Designing a nanobody against a bacterial cytosolic protein

A protein surface that mixes oily and charged groups poses an awkward chemical problem. Covering the oily parts pays, but covering a charge strips away its water, and the binder must offer something in return. This site, on a bacterial cytosolic protein, set methionines and aromatic rings among acidic and basic side chains.

The target sequence: MDHANIGDFTRNPRTGEISKMSGGGHGQDNIDFLEQNGIEYNIELTYPNGVRVGNVPGHKSKGKRTGTGQAWFPETWTKEDIRKSGEYVANMPDHVNVADGVTIFGEYNGVRVGVIKTNGEIGTIFPDDMMQP

The starting nanobody: QVQLVESGGRLVQTGGSLRLSCAASGDTNGIIGFGWFRQAPGKEREFVAAIELATGRTYYADSVAGRFTISRDNAKNTVALQMNSLKPEDTAIYYCAAKVREPGGGTQLYWGQGTQVTVSS

The predicted pose of the binder on its target:
């Protein structure tokens, strides 16, 4: 679950140093990692349940560089909370037969969670950026 | 690409009512929800209300619950915010947002340019 929690990063091939965030990264461990490496991020709004929405200006993907392209689970959510939330949502009866690549949503511990399956397994876990309870 | 245009913002008296409207155009087939947000001078943008299109479920900030109602017109890709019992604290620029399912499985928010609501005492 490191993709969903800490996220993916490119590296400078000459120095080996962290370069750009490239995917995932919806947990507090992502934010901690960004700060440790001097990578800018912005929080544009925070929901009452602790879900945060914003952007990462240095992100490899243009859609995440400004505005509200990136979402993070509440600060108190651990890697295991994220993993369990994804398993819960993917295993809901209405979702068991949903095809790969289709976003499915469910609520776990007061957070609306999105999941995308890949090869029949959980591929992406992220918090809903608008419809939080 | 989704474009959103808000309308209906104006000056009203405390205790008054106002209806905001937001029309979506462009690639609207992927829209799965609409929301209203607001931003007062010197404050962060805050959530006001949202509606999930598949279920009709609505969401409201505590500060507006019972006073504001979000609704939609399925035939026109239009969302509205009925605002009753307005208070000076409701003064803000109100933004419409659309949540859109993107190719490749993720989602993205698209924003309108906002409409000013001013509530005078």
């Amino acid at each position: 679950m490191d993709h969903a929690n800490i996220g993916d990063f490119t590296r400078n091939p000459r120095t080996g140093e962290i370069s750009k965030m490239s995917g995932g990264g919806h947990g507090q461990d992502n934010i901690d990692f960004l700060e440790q490496n001097g990578i800018e991020y912005n929080i544009e709004l925070t929901y009452p349940n602790g879900v945060r929405v914003g952007n990462v200006p240095g992100h490899k993907s243009k859609g995440k560089r400004t505005g509200t392209g990136q979402a993070w689970f509440p600060e108190t959510w651990t890697k295991e909370d994220i993993r369990k939330s994804g398993e819960y949502v993917a295993n809901m009866p209405d979702h068991v037969n949903v095809a790969d690549g289709v976003t499915i949503f469910g609520e776990y511990n007061g957070v609306r969670v999105g999941v995308i399956k890949t090869n029949g397994e959980i591929g992406t876990i992220f918090p809903d950026d608008m419809m939080q309870p | 690409q989704v474009q959103l245009v808000e309308s209906g913002g104006r000056l009203v008296q405390t205790g008054g009512s106002l209806r905001l409207s937001c029309a979506a155009s462009g690639d609207t087939n992927g829209i799965i929800g609409f929301g209203w947000f607001r931003q007062a001078p010197g404050k962060e943008r805050e959530f006001v209300a949202a509606i999930e299109l598949a279920t009709g479920r609505t969401y409201y900030a505590d500060s507006v619950a019972g006073r504001f109602t979000i609704s939609r017109d399925n035939a026109k890709n239009t969302v509205a915010l009925q605002m009753n019992s307005l208070k000076p604290e409701d003064t803000a620029i109100y933004y419409c947002a659309a949540k859109v399912r993107e190719p490749g499985g993720g989602t993205q928010l698209y924003w309108g340019q906002g409409t000013q609501v001013t509530v005078s005492s």

Residues are numbered sequentially along each chain, without an antibody numbering scheme. Every structure, gain, loss and tie described here was computed rather than measured.

The first variant put aspartate in place of the binder's Glu52, in CDR2, which formed a salt bridge with target Arg112 and lay against Met131. Edited this way, the binder was predicted to bind about as strongly, so the starting design remained the running best. The shorter acid kept Met131 but lost the bridge, suggesting that this pairing was dispensable.

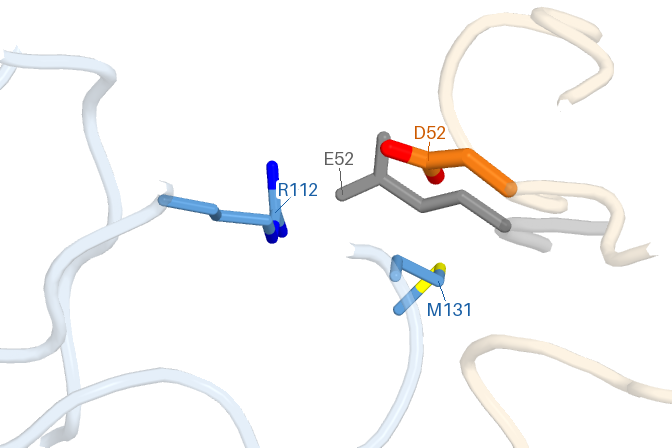
Aspartate in place of Glu52 near target Arg112 and Met131, with the old side chain gray, the new one orange and target residues blue. The close-ups each come from a single predicted structure, whose polar contacts are dashed; the text counts only contacts that most of the models share.

Next came glutamine in place of Leu109, a CDR3 residue resting against target Asp129 and Met130. In its presence, predicted binding appeared greatly diminished. No reliable bound arrangement emerged, but a polar amide was plausibly a poor substitute for hydrocarbon beside methionine.

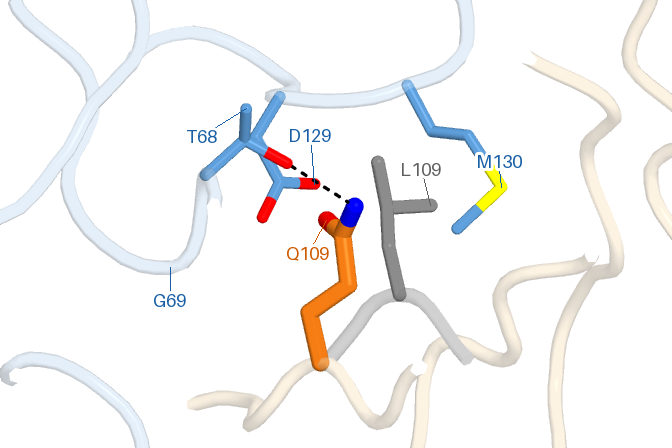
Glutamine in place of Leu109, with target Thr68, Gly69, Asp129 and Met130.

Also in CDR3, aspartate was tried in place of Gly105, which only grazed target Gly101 and Ile116. In the computational screen, this edit was predicted to strengthen binding, and it was carried forward. The aspartate hydrogen-bonded to the backbone of target Gly24, so having a side chain probably gave the loop a new foothold.

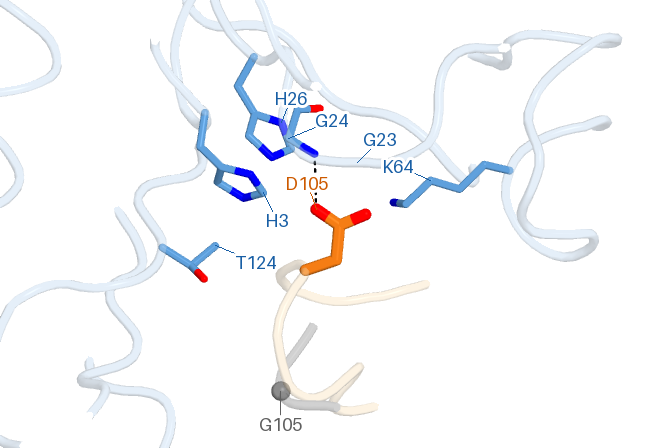
Aspartate in place of Gly105, with the old binder overlaid on the new pose near target Gly24 and Lys64.

In CDR1, leucine went in place of Ile32, which leaned on the ring of target Phe105. With this edit, the binder was expected to bind more strongly, and the variant became the running best. Leucine only brushed target Phe105 and Met131, so the contacts did not explain the gain.

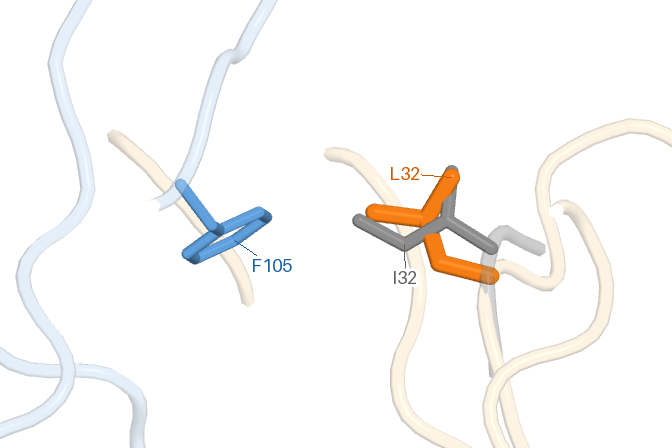
Leucine in place of Ile32, beside target Phe105.

Leucine was then tried in place of Lys99. This CDR3 lysine formed a salt bridge with target Asp128 and lay along Met130 and Met131, close to the like charge of Arg112. With leucine present, modelled binding appeared much weaker. It touched target Asp129 and Met130 but could not pair with Asp128, a loss that probably outweighed any relief from repulsion.

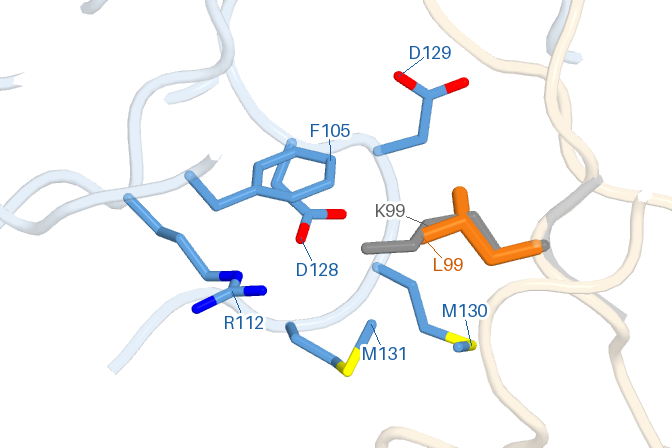
Leucine in place of Lys99, with target Arg112, Asp128, Asp129, Met130 and Met131.

One variant combined aspartate in place of Gly33, isoleucine in place of Glu52 and tyrosine in place of Arg57. The CDR1 glycine had skimmed target Met130 and Met131, while the CDR2 pair formed salt bridges with target Arg112 and Glu107, respectively. Together the edits were predicted to weaken binding. Both bridges vanished, the tyrosine found no lasting partner, and the new aspartate sat near the negative charge of target Asp128. These electrostatic changes may have hurt, though no single edit could be blamed.

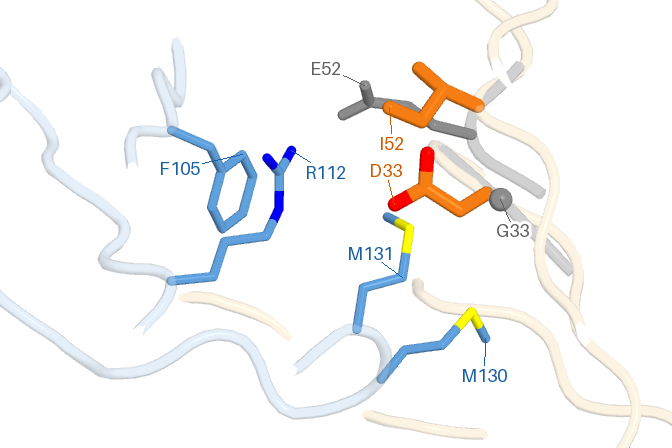
Isoleucine in place of Glu52 and aspartate in place of Gly33, with target Phe105, Arg112, Met130 and Met131.

Asparagine went in place of Ala54, a CDR2 residue with no persistent contact with the target. The edited binder was expected to bind about as strongly, and the running best stood. Asparagine made no lasting contact either, presumably because it lay outside the interface.

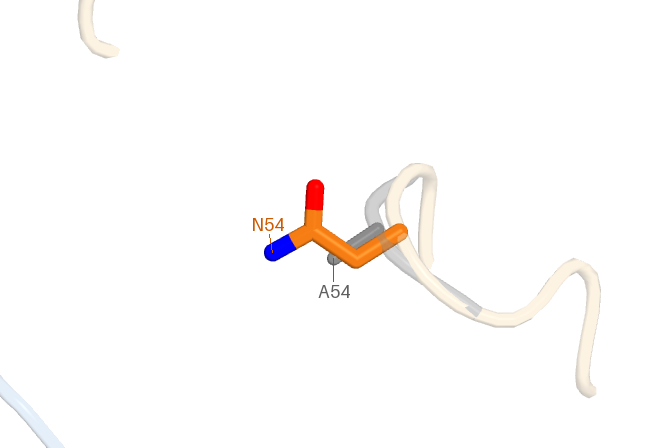
Asparagine in place of Ala54, with no target residue close enough to draw.

Alanine was next put in place of Leu109, which in the running best covered target Thr68, Asp129 and Met130. In the presence of alanine, predicted binding fell sharply. Its methyl group made only glancing contacts and no longer reached Met130. Taken with the glutamine result, this suggested a need for both bulk and hydrophobicity.

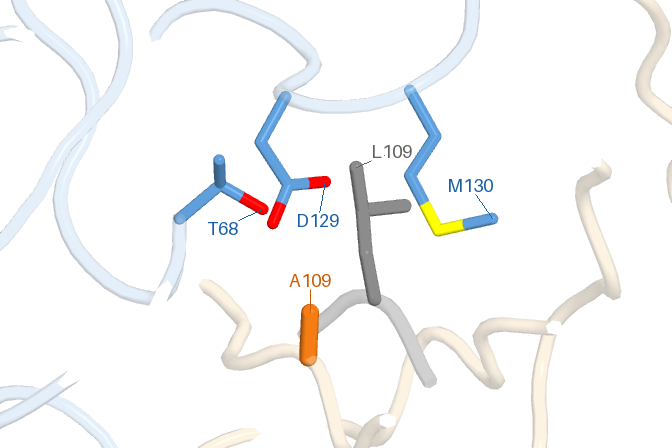
Alanine in place of Leu109, with target Thr68, Asp129 and Met130.

Histidine followed in place of Lys99, the binder's partner for target Asp128. The screen predicted that this edit would weaken binding. Histidine hydrogen-bonded to target Asp128 and Asp129 and touched both Met130 and Met131, which may explain why it cost less than leucine. A mostly neutral ring apparently could not replace a full positive charge.

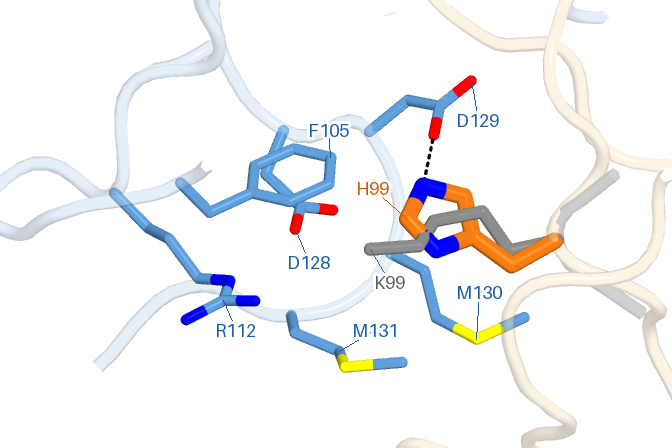
Histidine in place of Lys99, with target Asp128, Asp129, Met130 and Met131.

Serine was tried in place of the binder's Asp105, which in the running best formed a salt bridge with target Lys64. So edited, the binder was predicted to bind less strongly, and aspartate stayed. Serine lost Lys64 and only grazed target Ile116, much as glycine had, so it was perhaps too small.

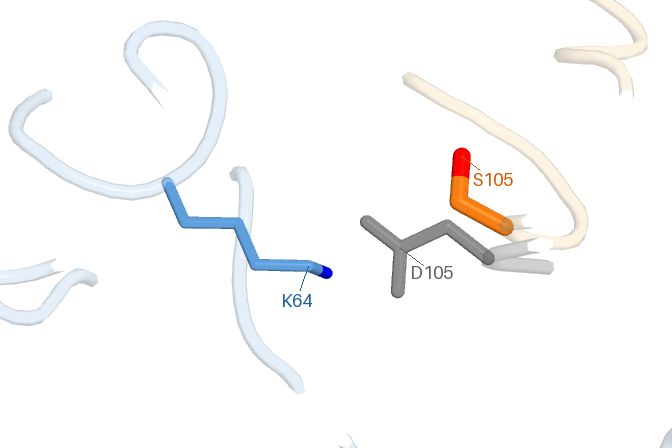
Serine in place of Asp105, beside target Lys64.

The next variant had leucine in place of Phe34 in CDR1, with proline in place of Arg101 and glycine in place of Pro103 in CDR3. The phenylalanine had lightly touched target Met130 and Met131, the arginine had brushed target Thr103, and the old proline had no regular partner. With all three edits present, computed binding appeared enhanced, and they were carried forward together. The new residues made little contact themselves, but binder Leu32 settled against target Thr103 and Phe105, and the backbone of binder Gly104 hydrogen-bonded to target Thr124. The loops may have been reshaped, though no edit could be credited alone.

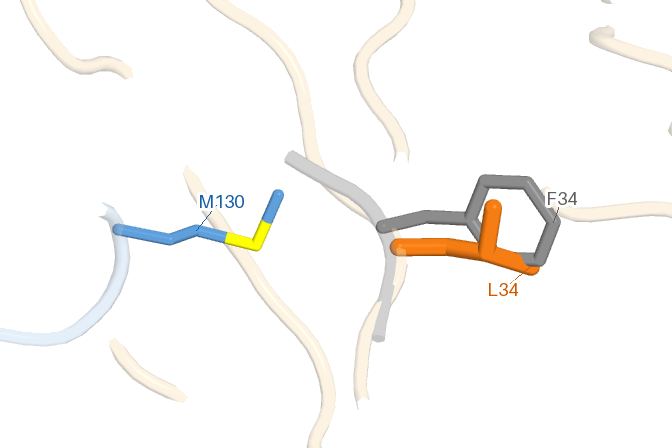
Leucine in place of Phe34, beside target Met130.

Valine then went in place of Thr107, a CDR3 residue that sat against target Phe126 and hydrogen-bonded to Asp129. This edit was predicted to weaken binding greatly. Valine, similar in shape, still touched both residues but offered no hydroxyl. It probably left the target's carboxylate covered without a partner.

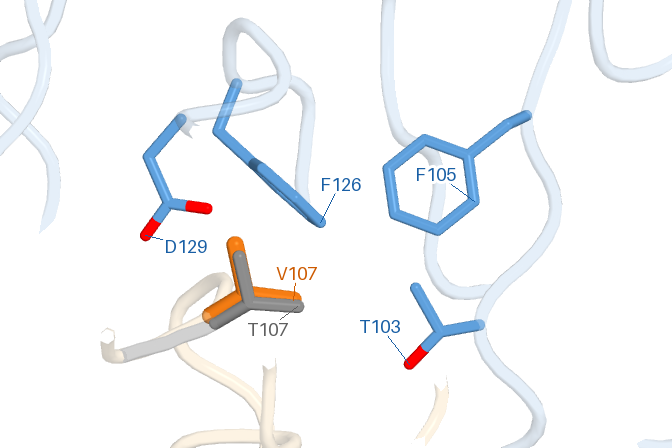
Valine in place of Thr107, with target Phe126 and Asp129.

Leucine was tried in place of the binder's Asp105, which now hydrogen-bonded to the backbone of target Gly24 and rested against Lys64. With this edit, the binder was expected to bind about as strongly, leaving the running best unchanged. Leucine lost the hydrogen bond but still lay against Lys64. Given the glycine and serine results, reaching that lysine seemed to matter more than carrying a charge.

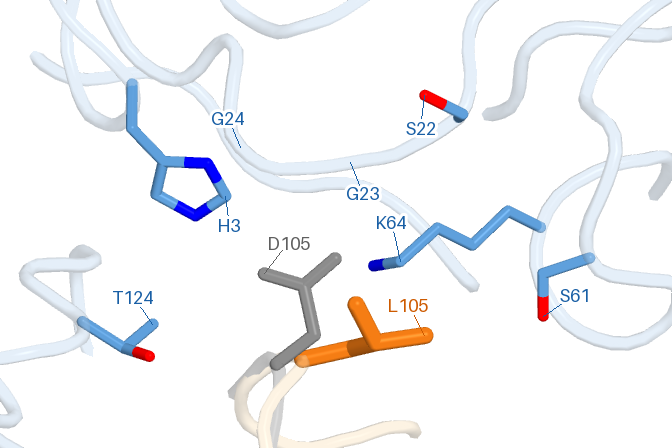
Leucine in place of Asp105, with target Gly24, Lys64 and their neighbors.

Next door, asparagine went in place of Gly106, which made faint contact with target Ile116, Thr124 and Phe126. In its presence, modelled binding appeared far weaker. The asparagine instead skimmed target Lys64 and Gly69, while binder Leu32 lost its hold on target Thr103 and Phe105. A side chain here may have lacked room or bent the loop, shifting the binder.

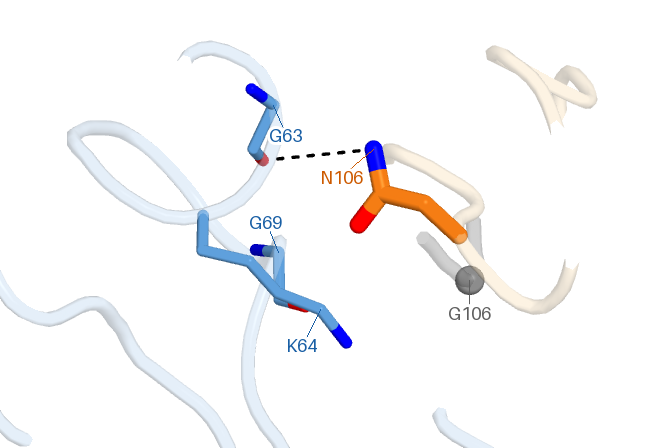
Asparagine in place of Gly106, with the old binder overlaid on the new pose near target Gly63, Lys64 and Gly69.

Glutamine was put in place of the binder's Pro101, which just brushed target Thr103. In the screen, it was predicted to leave binding essentially unchanged, and proline stayed. Glutamine hydrogen-bonded to target Thr103 and the backbone of target Gly101, but binder Asp105 and Gln108 lost contacts with target Lys64 and Gly63. The gains and losses may have cancelled.

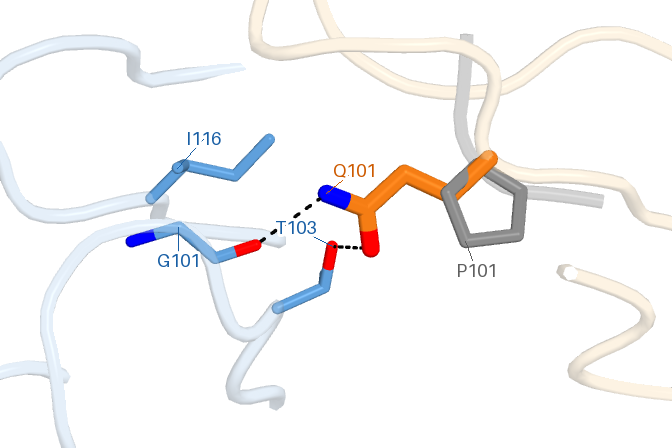
Glutamine in place of Pro101, with target Gly101, Thr103 and Ile116.

Another variant combined tyrosine in place of Leu32, valine in place of Leu34 and asparagine in place of Asp105. On the target, Leu32 had rested against Thr103 and Phe105, Leu34 had grazed Met130, and Asp105 had met Gly24 and Lys64. With these edits, the binder was predicted to bind far less strongly. The complex could not be modelled reliably, so the contacts offered no explanation and no edit could be singled out.

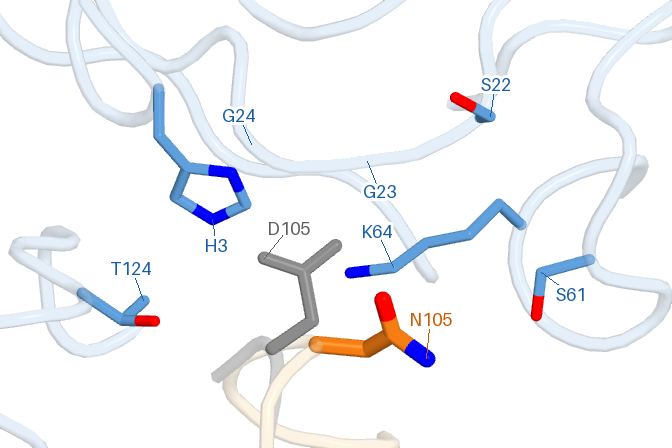
Asparagine in place of Asp105, with target Gly24, Lys64 and their neighbors.

The best design overall carried Leu32, Leu34, Pro101, Gly103 and Asp105. It was predicted to bind far more strongly than the start, with a confidently modelled interface.

Its sequence: QVQLVESGGRLVQTGGSLRLSCAASGDTNGILGLGWFRQAPGKEREFVAAIELATGRTYYADSVAGRFTISRDNAKNTVALQMNSLKPEDTAIYYCAAKVPEGGDGTQLYWGQGTQVTVSS

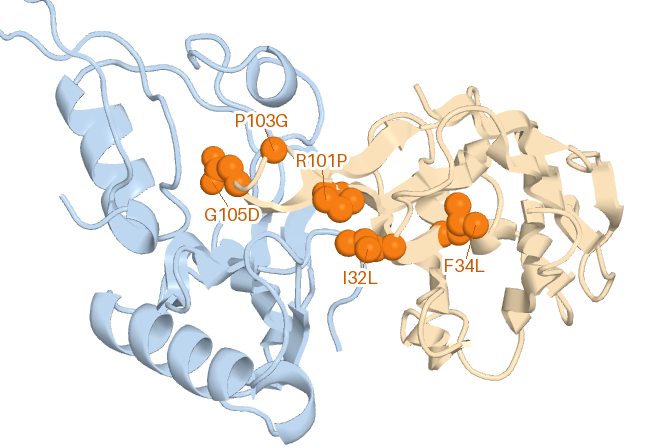
The final complex, with the target pale blue, the binder pale orange and side chains that differ from the start as orange spheres.

For this target, the predictions favored a CDR3 matched to the stretch from Phe126 to Met131. That meant lysine at binder position 99 to pair with target Asp128, threonine at 107 to offer a hydroxyl to target Asp129, and a bulky hydrophobic leucine at 109 against target Met130. They also favored glycine at binder position 106, a side chain at 105 that reached target Lys64, whether aspartate or leucine, and leucine at 32 near target Phe105. The binder's framework residues Phe37, Phe47 and Trp111 met target Leu45, Tyr47 and Thr68 but were never varied, while positions 52, 54 and 101 tolerated the single edits tried.

The changes to avoid, by these predictions, were removing the charge at binder position 99 or the hydroxyl at 107, making 109 small or polar, shrinking 105, and putting asparagine at 106.